Substitutions in a minibinder against a DUF4183 domain-containing protein

The starting design is a 63-residue minibinder, modelled with its first strand paired against a strand of the target, a DUF4183 domain-containing protein from Bacillota.

Target sequence: MPLSNTLATALLNQVFRNTNYTRPTTIYVALYTSNPTGADTGTEVTGGGYVRQAITFSAPTNDSYSEYNNKTGQLGTVTKPTSKNSAEIVFPIASADWGTVTHIGLRDAATGGTLLSYDQINNPRTILTGDRLRLPIDAVIQTMR

Starting binder sequence: SPYRIDRLFYILEDAGGITYYLAQLRPVDSDDDADIRDYLLYYDKDGRFRRESADDFLRRRLQ

In silico complex, binder last:
């Protein structure tokens, strides 16, 4: 999941400049019907009993991924630090349609707050009235590189 | 089944009591990542196992 502009800027300031970043106490999973972008400009699901869900992460491991290498023009193996959700995430039953979820985001508050990271999901997730969405352990993957 | 589950992305429980699993399947005889496909796996109302492409599932849910 790419970092938001806000988090990426905060980490550059924290690591390479004399400017502190205060870590959030709780991280939340948010669902989007349009791309949030690094600038937090997407459309989040609203209504129908939708609320963000708290997420916890495992200790990072160095995991291997297949990635396109722009320098060689070939698919290669990349090792990068990876953290995954350590517990299942269970959303409420939709009391009205939530729409087609195309993106997921990590946020620092249960409402409002700041976008930390985001990604397109491989397949749109249409959530209709009476549906319940669950994200199993290891389904939400955060990498850094 | 000539497939194995590489990854489980999400679980969707619908109002009719059907539970769908979006899973990444790999043919058991393939190590090529280009052969991996995403499917919804579920048991229908008659208890029969179904494997539905993510595109087909999206289309029928939007009708």
């Amino acid at each position: 999941m790419p970092l938001s502009n806000t988090l990426a800027t905060a980490l550059l300031n924290q690591v390479f400049r004399n400017t502190n970043y205060t870590r959030p106490t709780t991280i939340y999973v948010a669902l989007y019907t349009s791309n949030p972008t690094g600038a937090d400009t997407g459309t989040e699901v609203t209504g129908g009993g939708y609320v963000r869900q708290a997420i916890t992460f495992s200790a990072p491991t160095n995991d291997s991924y297949s990635e396109y290498n722009n320098k060689t023009g070939q698919l290669g193996t990349v090792t990068k630090p990876t953290s995954k959700n350590s517990a299942e995430i269970v959303f409420p039953i939709a009391s009205a349609d939530w729409g087609t979820v195309t993106h997921i985001g990590l946020r620092d508050a249960a409402t409002g707050g700041t976008l930390l990271s985001y990604d397109q999901i491989n397949n749109p997730r249409t959530i209709l009235t009476g549906d319940r969405l669950r994200l199993p352990i290891d389904a939400v993957i955060q990498t850094m590189r | 089944s000539p497939y194995r589950i590489d990854r489980l992305f999400y679980i969707l429980e619908d109002a009719g009591g059907i539970t769908y699993y979006l899973a990444q399947l790999r043919p058991v005889d393939s190590d090529d990542d280009a052969d991996i496909r995403d499917y919804l796996l579920y048991y229908d109302k008659d208890g029969r196992f179904r494997r539905e492409s993510a595109d087909d599932f999206l289309r029928r849910r939007l009708q």

Binder residues I11 and E13 make backbone hydrogen bonds to target R134 and R132, respectively, and E13 forms salt bridges with both arginines. On the same binder strand, L8 rests on target P136, Y10 on target R125 and L133, and L12 on target D131. The binder's helix lies along target N123 to L128, with its R61 reaching target D131.

All structures and effects of substitutions here come from computational prediction, not measurement. Each variant is compared with the parent sequence, meaning the best design up to that point, and only improvements are carried forward.

The D14Y variant is predicted to bind far more weakly than the parent sequence. Binder D14, at the end of the first strand, only grazes target G130 and D131, yet with tyrosine the binder has no reliable placement. Such light contacts do not explain the loss, though a bulky ring may be hard to fit beside this target loop.

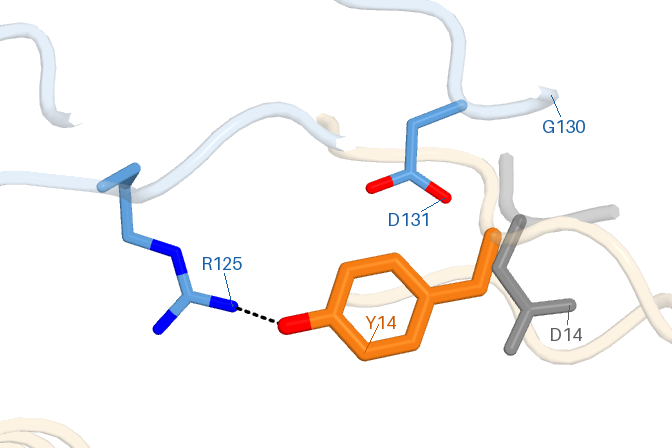
D14Y near target R125, G130 and D131, with the old side chain in gray, the new one in orange and target residues in blue. These views use one predicted model apiece and draw its polar contacts as dashes; a bond that most other predictions lack is treated as absent in the text.

Following R7H, the complex shows essentially unchanged predicted binding. Binder R7, early in the first strand, hydrogen bonds to the backbone of target A139, whereas histidine just brushes target D138, A139 and I141. That hydrogen bond appears dispensable.

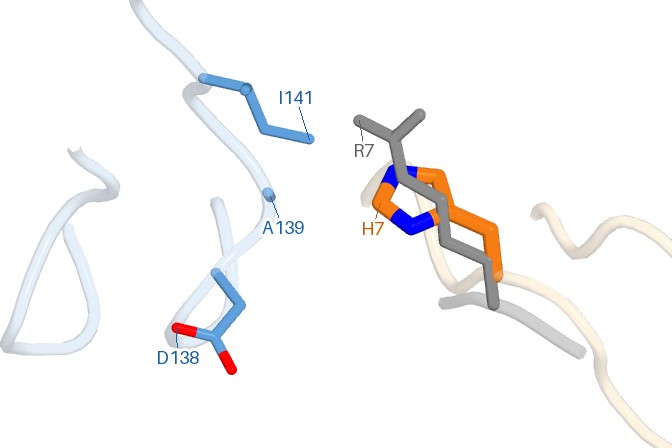
R7H beside target D138, A139 and I141.

The binder bearing F9V/L40V is expected to stick to the target far better, and becomes the parent sequence. In the first strand, F9 lay against target N122, while V9 lightly touches target R125, L135, P136 and A139. Position 40, in the third strand, has no consistent target contact before or after, and binder D33 loses a hydrogen bond to target S66. Valine favors strand conformations and may settle the binder's sheet, but neither substitution can be credited separately.

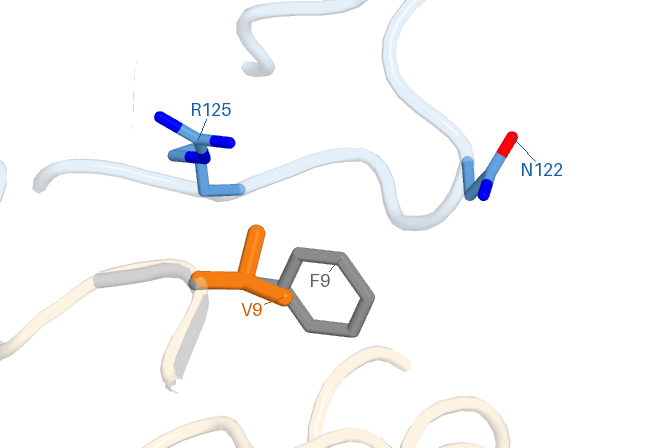
F9V with target N122 and R125.

With L58E, predicted binding improves. Leucine in the binder's helix rested on target P124. Glutamate instead lies against target R125, forms a salt bridge with it, and hydrogen bonds to both the backbone and side chain of target T126. These polar partners plausibly suit a carboxylate better than a hydrocarbon, even though binder E13 loses its packing against target R134. The parent sequence now carries F9V/L40V/L58E.

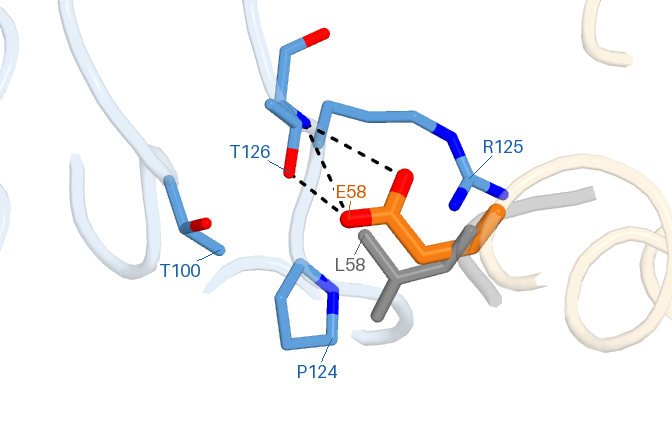
L58E among target T100, P124, R125 and T126.

Carrying D32E, the binder is predicted to bind much like the parent sequence. D32, in a binder loop, leans on target L75, and the longer glutamate keeps the charge but finds no lasting contact. The contact with L75 seems to contribute little.

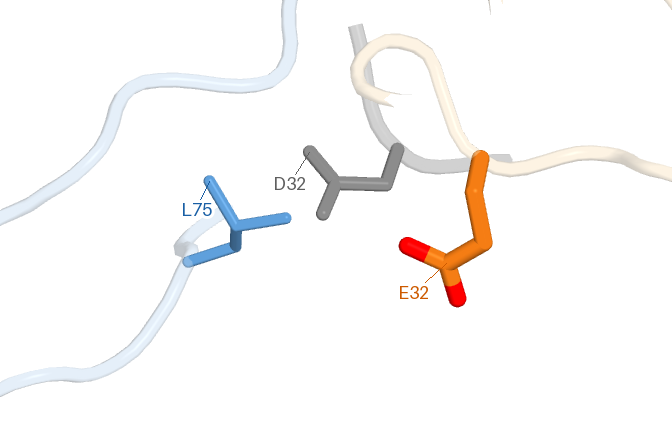
D32E near target L75.

L12P greatly weakens predicted binding. Binder L12 sits against target D131 and L133, between the two residues that pair with the target's backbone, and the proline variant cannot be placed with confidence. Proline lacks an amide hydrogen and restricts backbone angles, so it probably distorts the pairing strand as well as removing the leucine's packing.

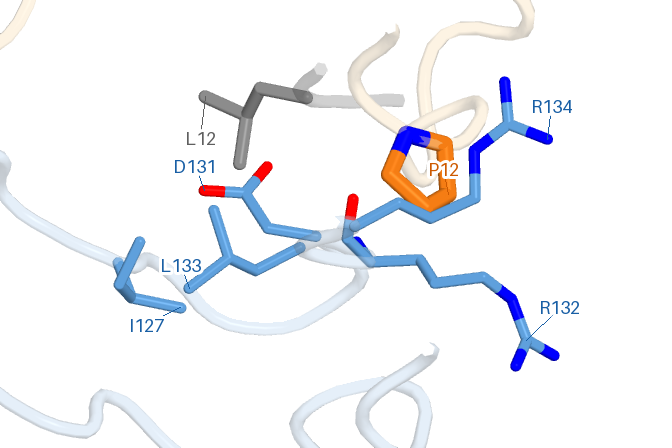
L12P laid onto the parent's pose, with target I127 and D131 to R134.

The V9A variant is computed to bind about as strongly as the parent sequence. Alanine, like valine, only skims target L135, P136 and A139. Elsewhere, binder E13 regains packing on target R134, while binder R7 and E58 lose theirs on target I141 and R125. Since alanine is a poorer strand former, any benefit of the earlier change at position 9 may lie more in reduced bulk than in strand preference.

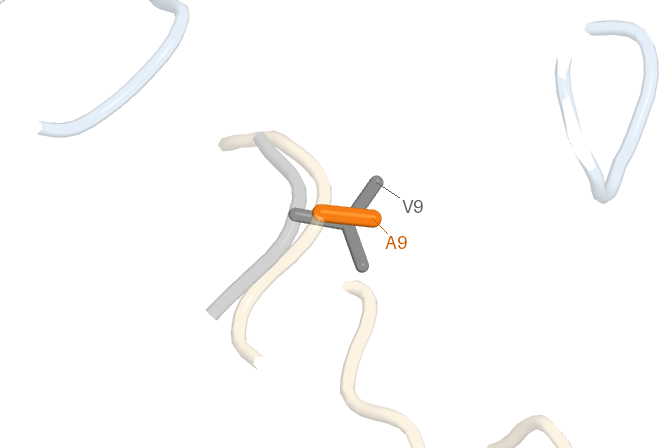
V9A, with no target residue close enough to be drawn.

Following E13Y/Q24T, the complex shows severely impaired predicted binding. Binder E13 supplied backbone pairing with target R132 and salt bridges to R132 and R134, while Q24, in the second strand, scarcely reached target N122. The variant has no dependable pose. Losing a negative charge beside two arginines is a plausible cause, but Q24T may contribute.

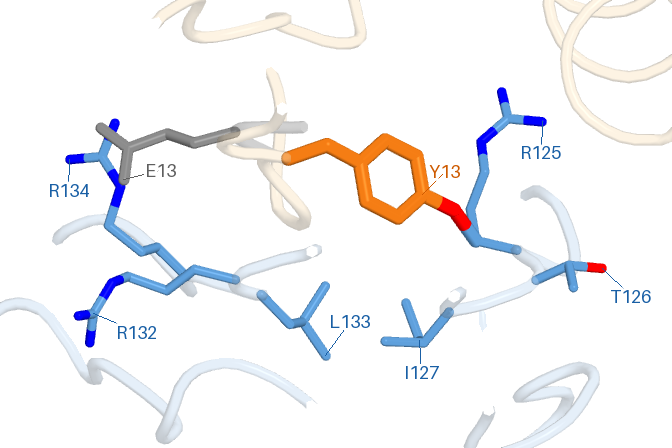
E13Y with target R125 to I127 and R132 to R134.

The binder bearing Y10G/E13D is expected to hold the target far worse than the parent sequence. Binder Y10 hydrogen bonded to target R125 and lay against R125 and L133, while E13 bridged target R132 and R134. Glycine removes the ring, aspartate shortens the acid's reach by one carbon, and no convincing complex remains. This variant alone cannot tell us which change matters.

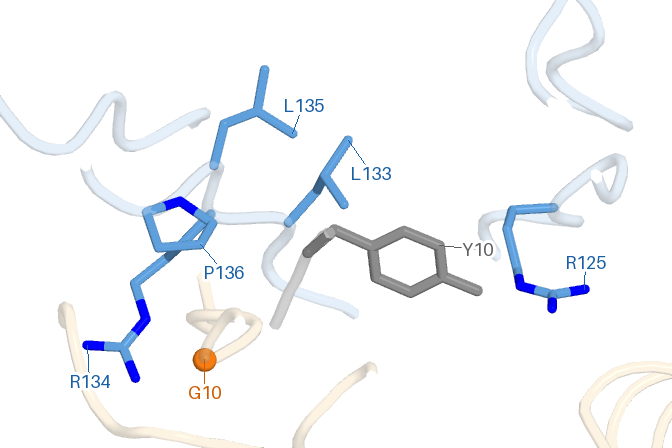
Y10G laid onto the parent's pose, with target R125 and L133 to P136.

With I11Q/L12M, predicted binding weakens sharply. Binder Q11 retains isoleucine's backbone hydrogen bond and packing with target R134. M12 still meets target D131 but loses leucine's contact with L133, and binder L8 comes away from target P136. Backbone pairing is apparently not enough. Poorer hydrophobic packing could explain the loss, though it cannot be assigned to either substitution.

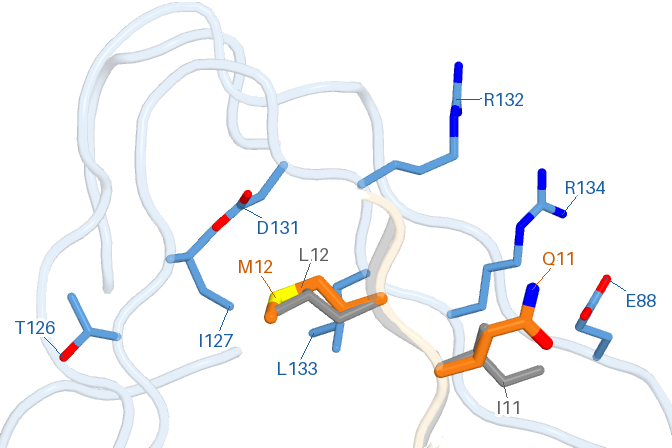
I11Q/L12M with target residues including D131, R132, L133 and R134.

Carrying L8W, the binder is modelled as binding about as well as the parent sequence. Leucine in the first strand sat on target P136, whereas tryptophan only grazes P136 and A139. Binder E13 gains packing on target R134, and binder D33 gains hydrogen bonds to target S66, without a net advantage.

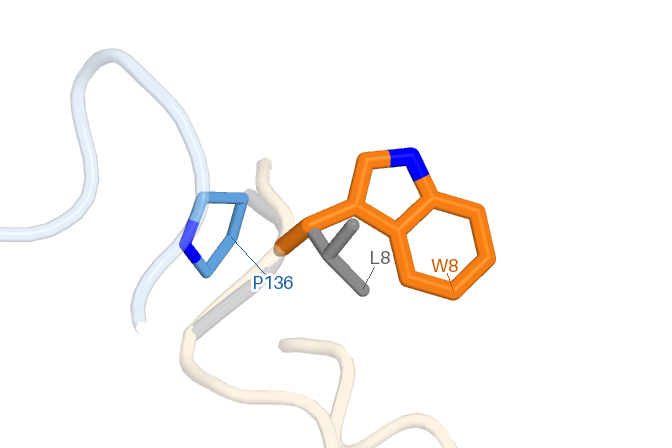
L8W beside target P136.

D32V has no appreciable effect on predicted binding. Like glutamate before it, valine in this binder loop gives up the contact with target L75. It also removes the charge, which suggests that neither feature is needed here.

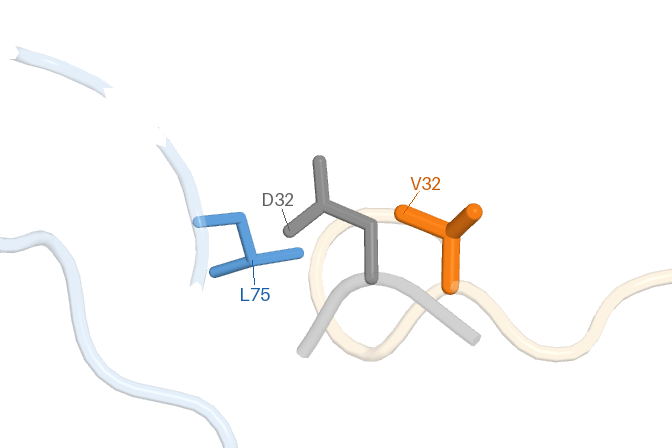
D32V near target L75.

The L8Y variant is predicted to bind about as strongly as the parent sequence. Tyrosine exchanges leucine's packing on target P136 for glancing contact with P136 and A139. As with tryptophan, the ring seems to be accommodated without finding a useful pocket.

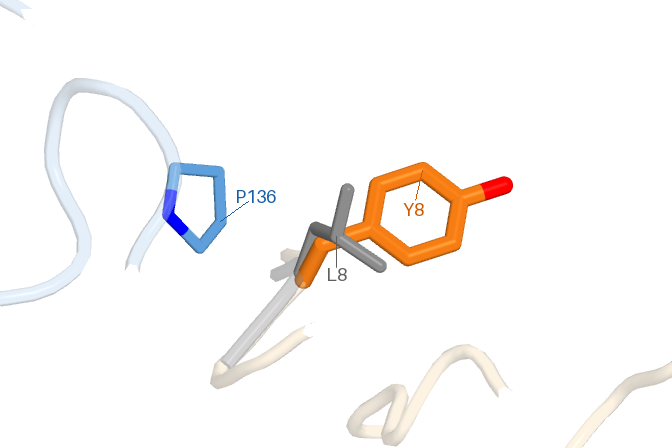
L8Y beside target P136.

Following R61K, the complex shows much the same computed binding. Arginine in the binder's helix hydrogen bonds to the backbone of target T126, lies on L128 and forms a salt bridge with D131. Lysine replaces the hydrogen bond with packing against T126 and keeps the other contacts. A long, positively charged side chain may be all this position needs.

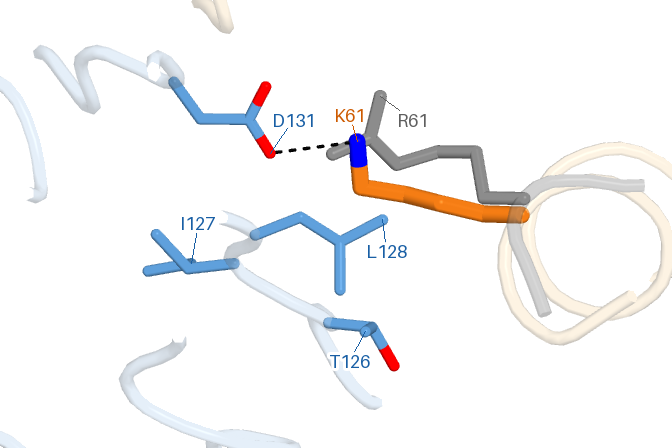
R61K with target T126, I127, L128 and D131.

The binder bearing L8V is expected to stick about as well as the parent sequence. Valine preserves the contact with target P136. Because the aromatic residues loosen that contact and fare similarly, binder position 8 appears tolerant of both size and shape.

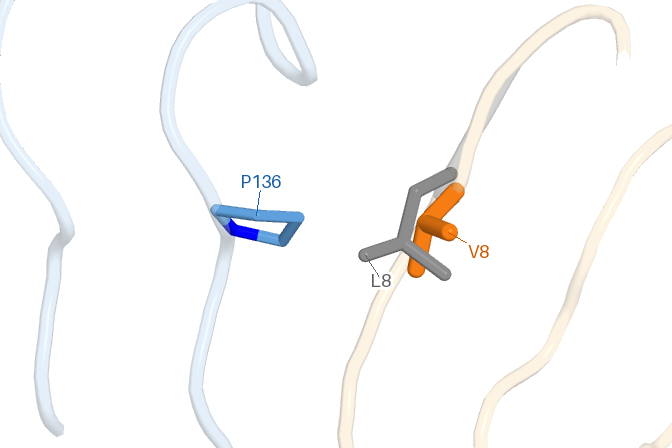
L8V beside target P136.

With R7K/L22P, predicted binding falls steeply. Binder K7 loses arginine's hydrogen bond to target A139 and barely reaches A139 and I141, where arginine packed. In the second strand, L22 brushed target R125, while P22 presses on target N123 and P124. Binder Y10 and E58 both lose packing on target R125, as does binder D33 on target S66. The tolerance of R7H makes strand distortion by proline the likelier cause, although neither substitution is tested alone.

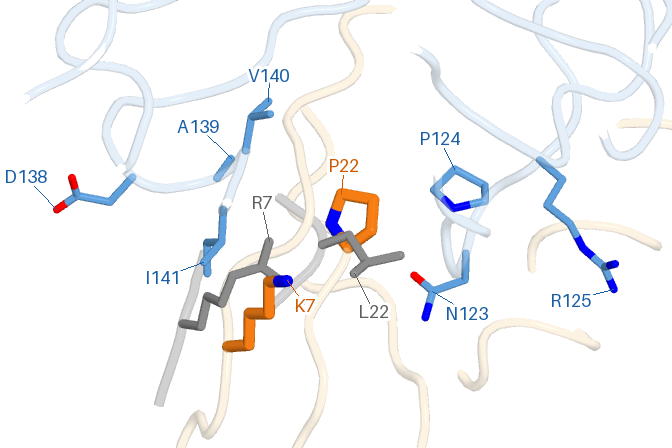
R7K/L22P with target N123 to R125 and D138 to I141.

Carrying Y10G alone, the binder is predicted to bind better, and this substitution joins the parent sequence. Glycine gives up tyrosine's hydrogen bond to target R125 and its packing on R125 and L133, and only skims target R134, L135 and P136. Binder L8 also loses its packing on target P136. In exchange, binder R7 gains a hydrogen bond to the backbone of target D138, and binder D33 gains hydrogen bonds to target S66. Removing the ring may let the binder settle differently. The result also implicates E13D in the earlier Y10G/E13D loss, at least when position 10 is glycine.

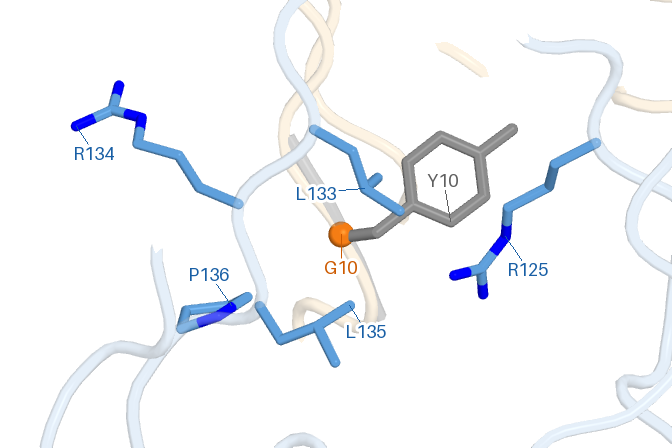
Y10G with target R125 and L133 to P136.

L12P, made in this new parent sequence, greatly weakens predicted binding. Binder L12 was still resting on target D131 and L133, and proline again leaves no trustworthy pose. The same result in two backgrounds supports the inference that this stretch needs a regular strand backbone, leucine's packing, or both.

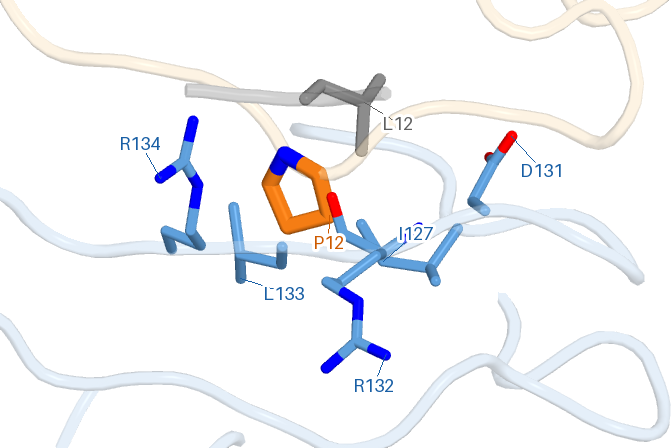
L12P laid onto the pose of the G10 parent, with target I127 and D131 to R134.

The best design overall carries F9V/Y10G/L40V/L58E. Its interface is modelled with confidence, and it is predicted to bind far better than the starting design.

Final binder sequence: SPYRIDRLVGILEDAGGITYYLAQLRPVDSDDDADIRDYVLYYDKDGRFRRESADDFERRRLQ

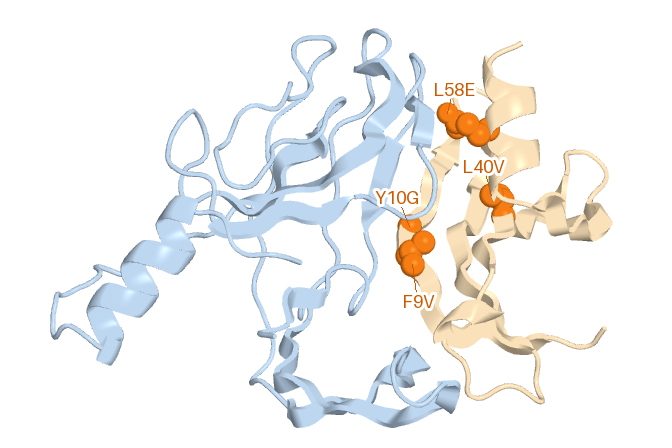
The whole final complex, with the target in pale blue, the binder in pale orange and side chains that differ from the start as orange spheres.

For this target, the predictions favor a binder whose positions 11 to 13 form a strand paired with target R132 to R134. They favor hydrophobic isoleucine and leucine at 11 and 12, and glutamate at 13. The glutamate's length appears to matter, although the final model retains only its backbone hydrogen bond, so salt bridges may not be the whole explanation. On the binder's helix, they favor glutamate at 58, facing target R125 and T126, and arginine or lysine at 61, facing target D131.

Small residues are preferred just before the paired segment: glycine at binder position 10, and valine or alanine at 9, both tested only alongside valine at 40. Binder positions 8 and 32 accept varied side chains, and 7 accepts histidine. The predictions argue against proline at 12 and probably at 22, tyrosine at 14, shortening the acid at 13 or probably removing it, and exchanging the pair at 11 and 12 for glutamine and methionine.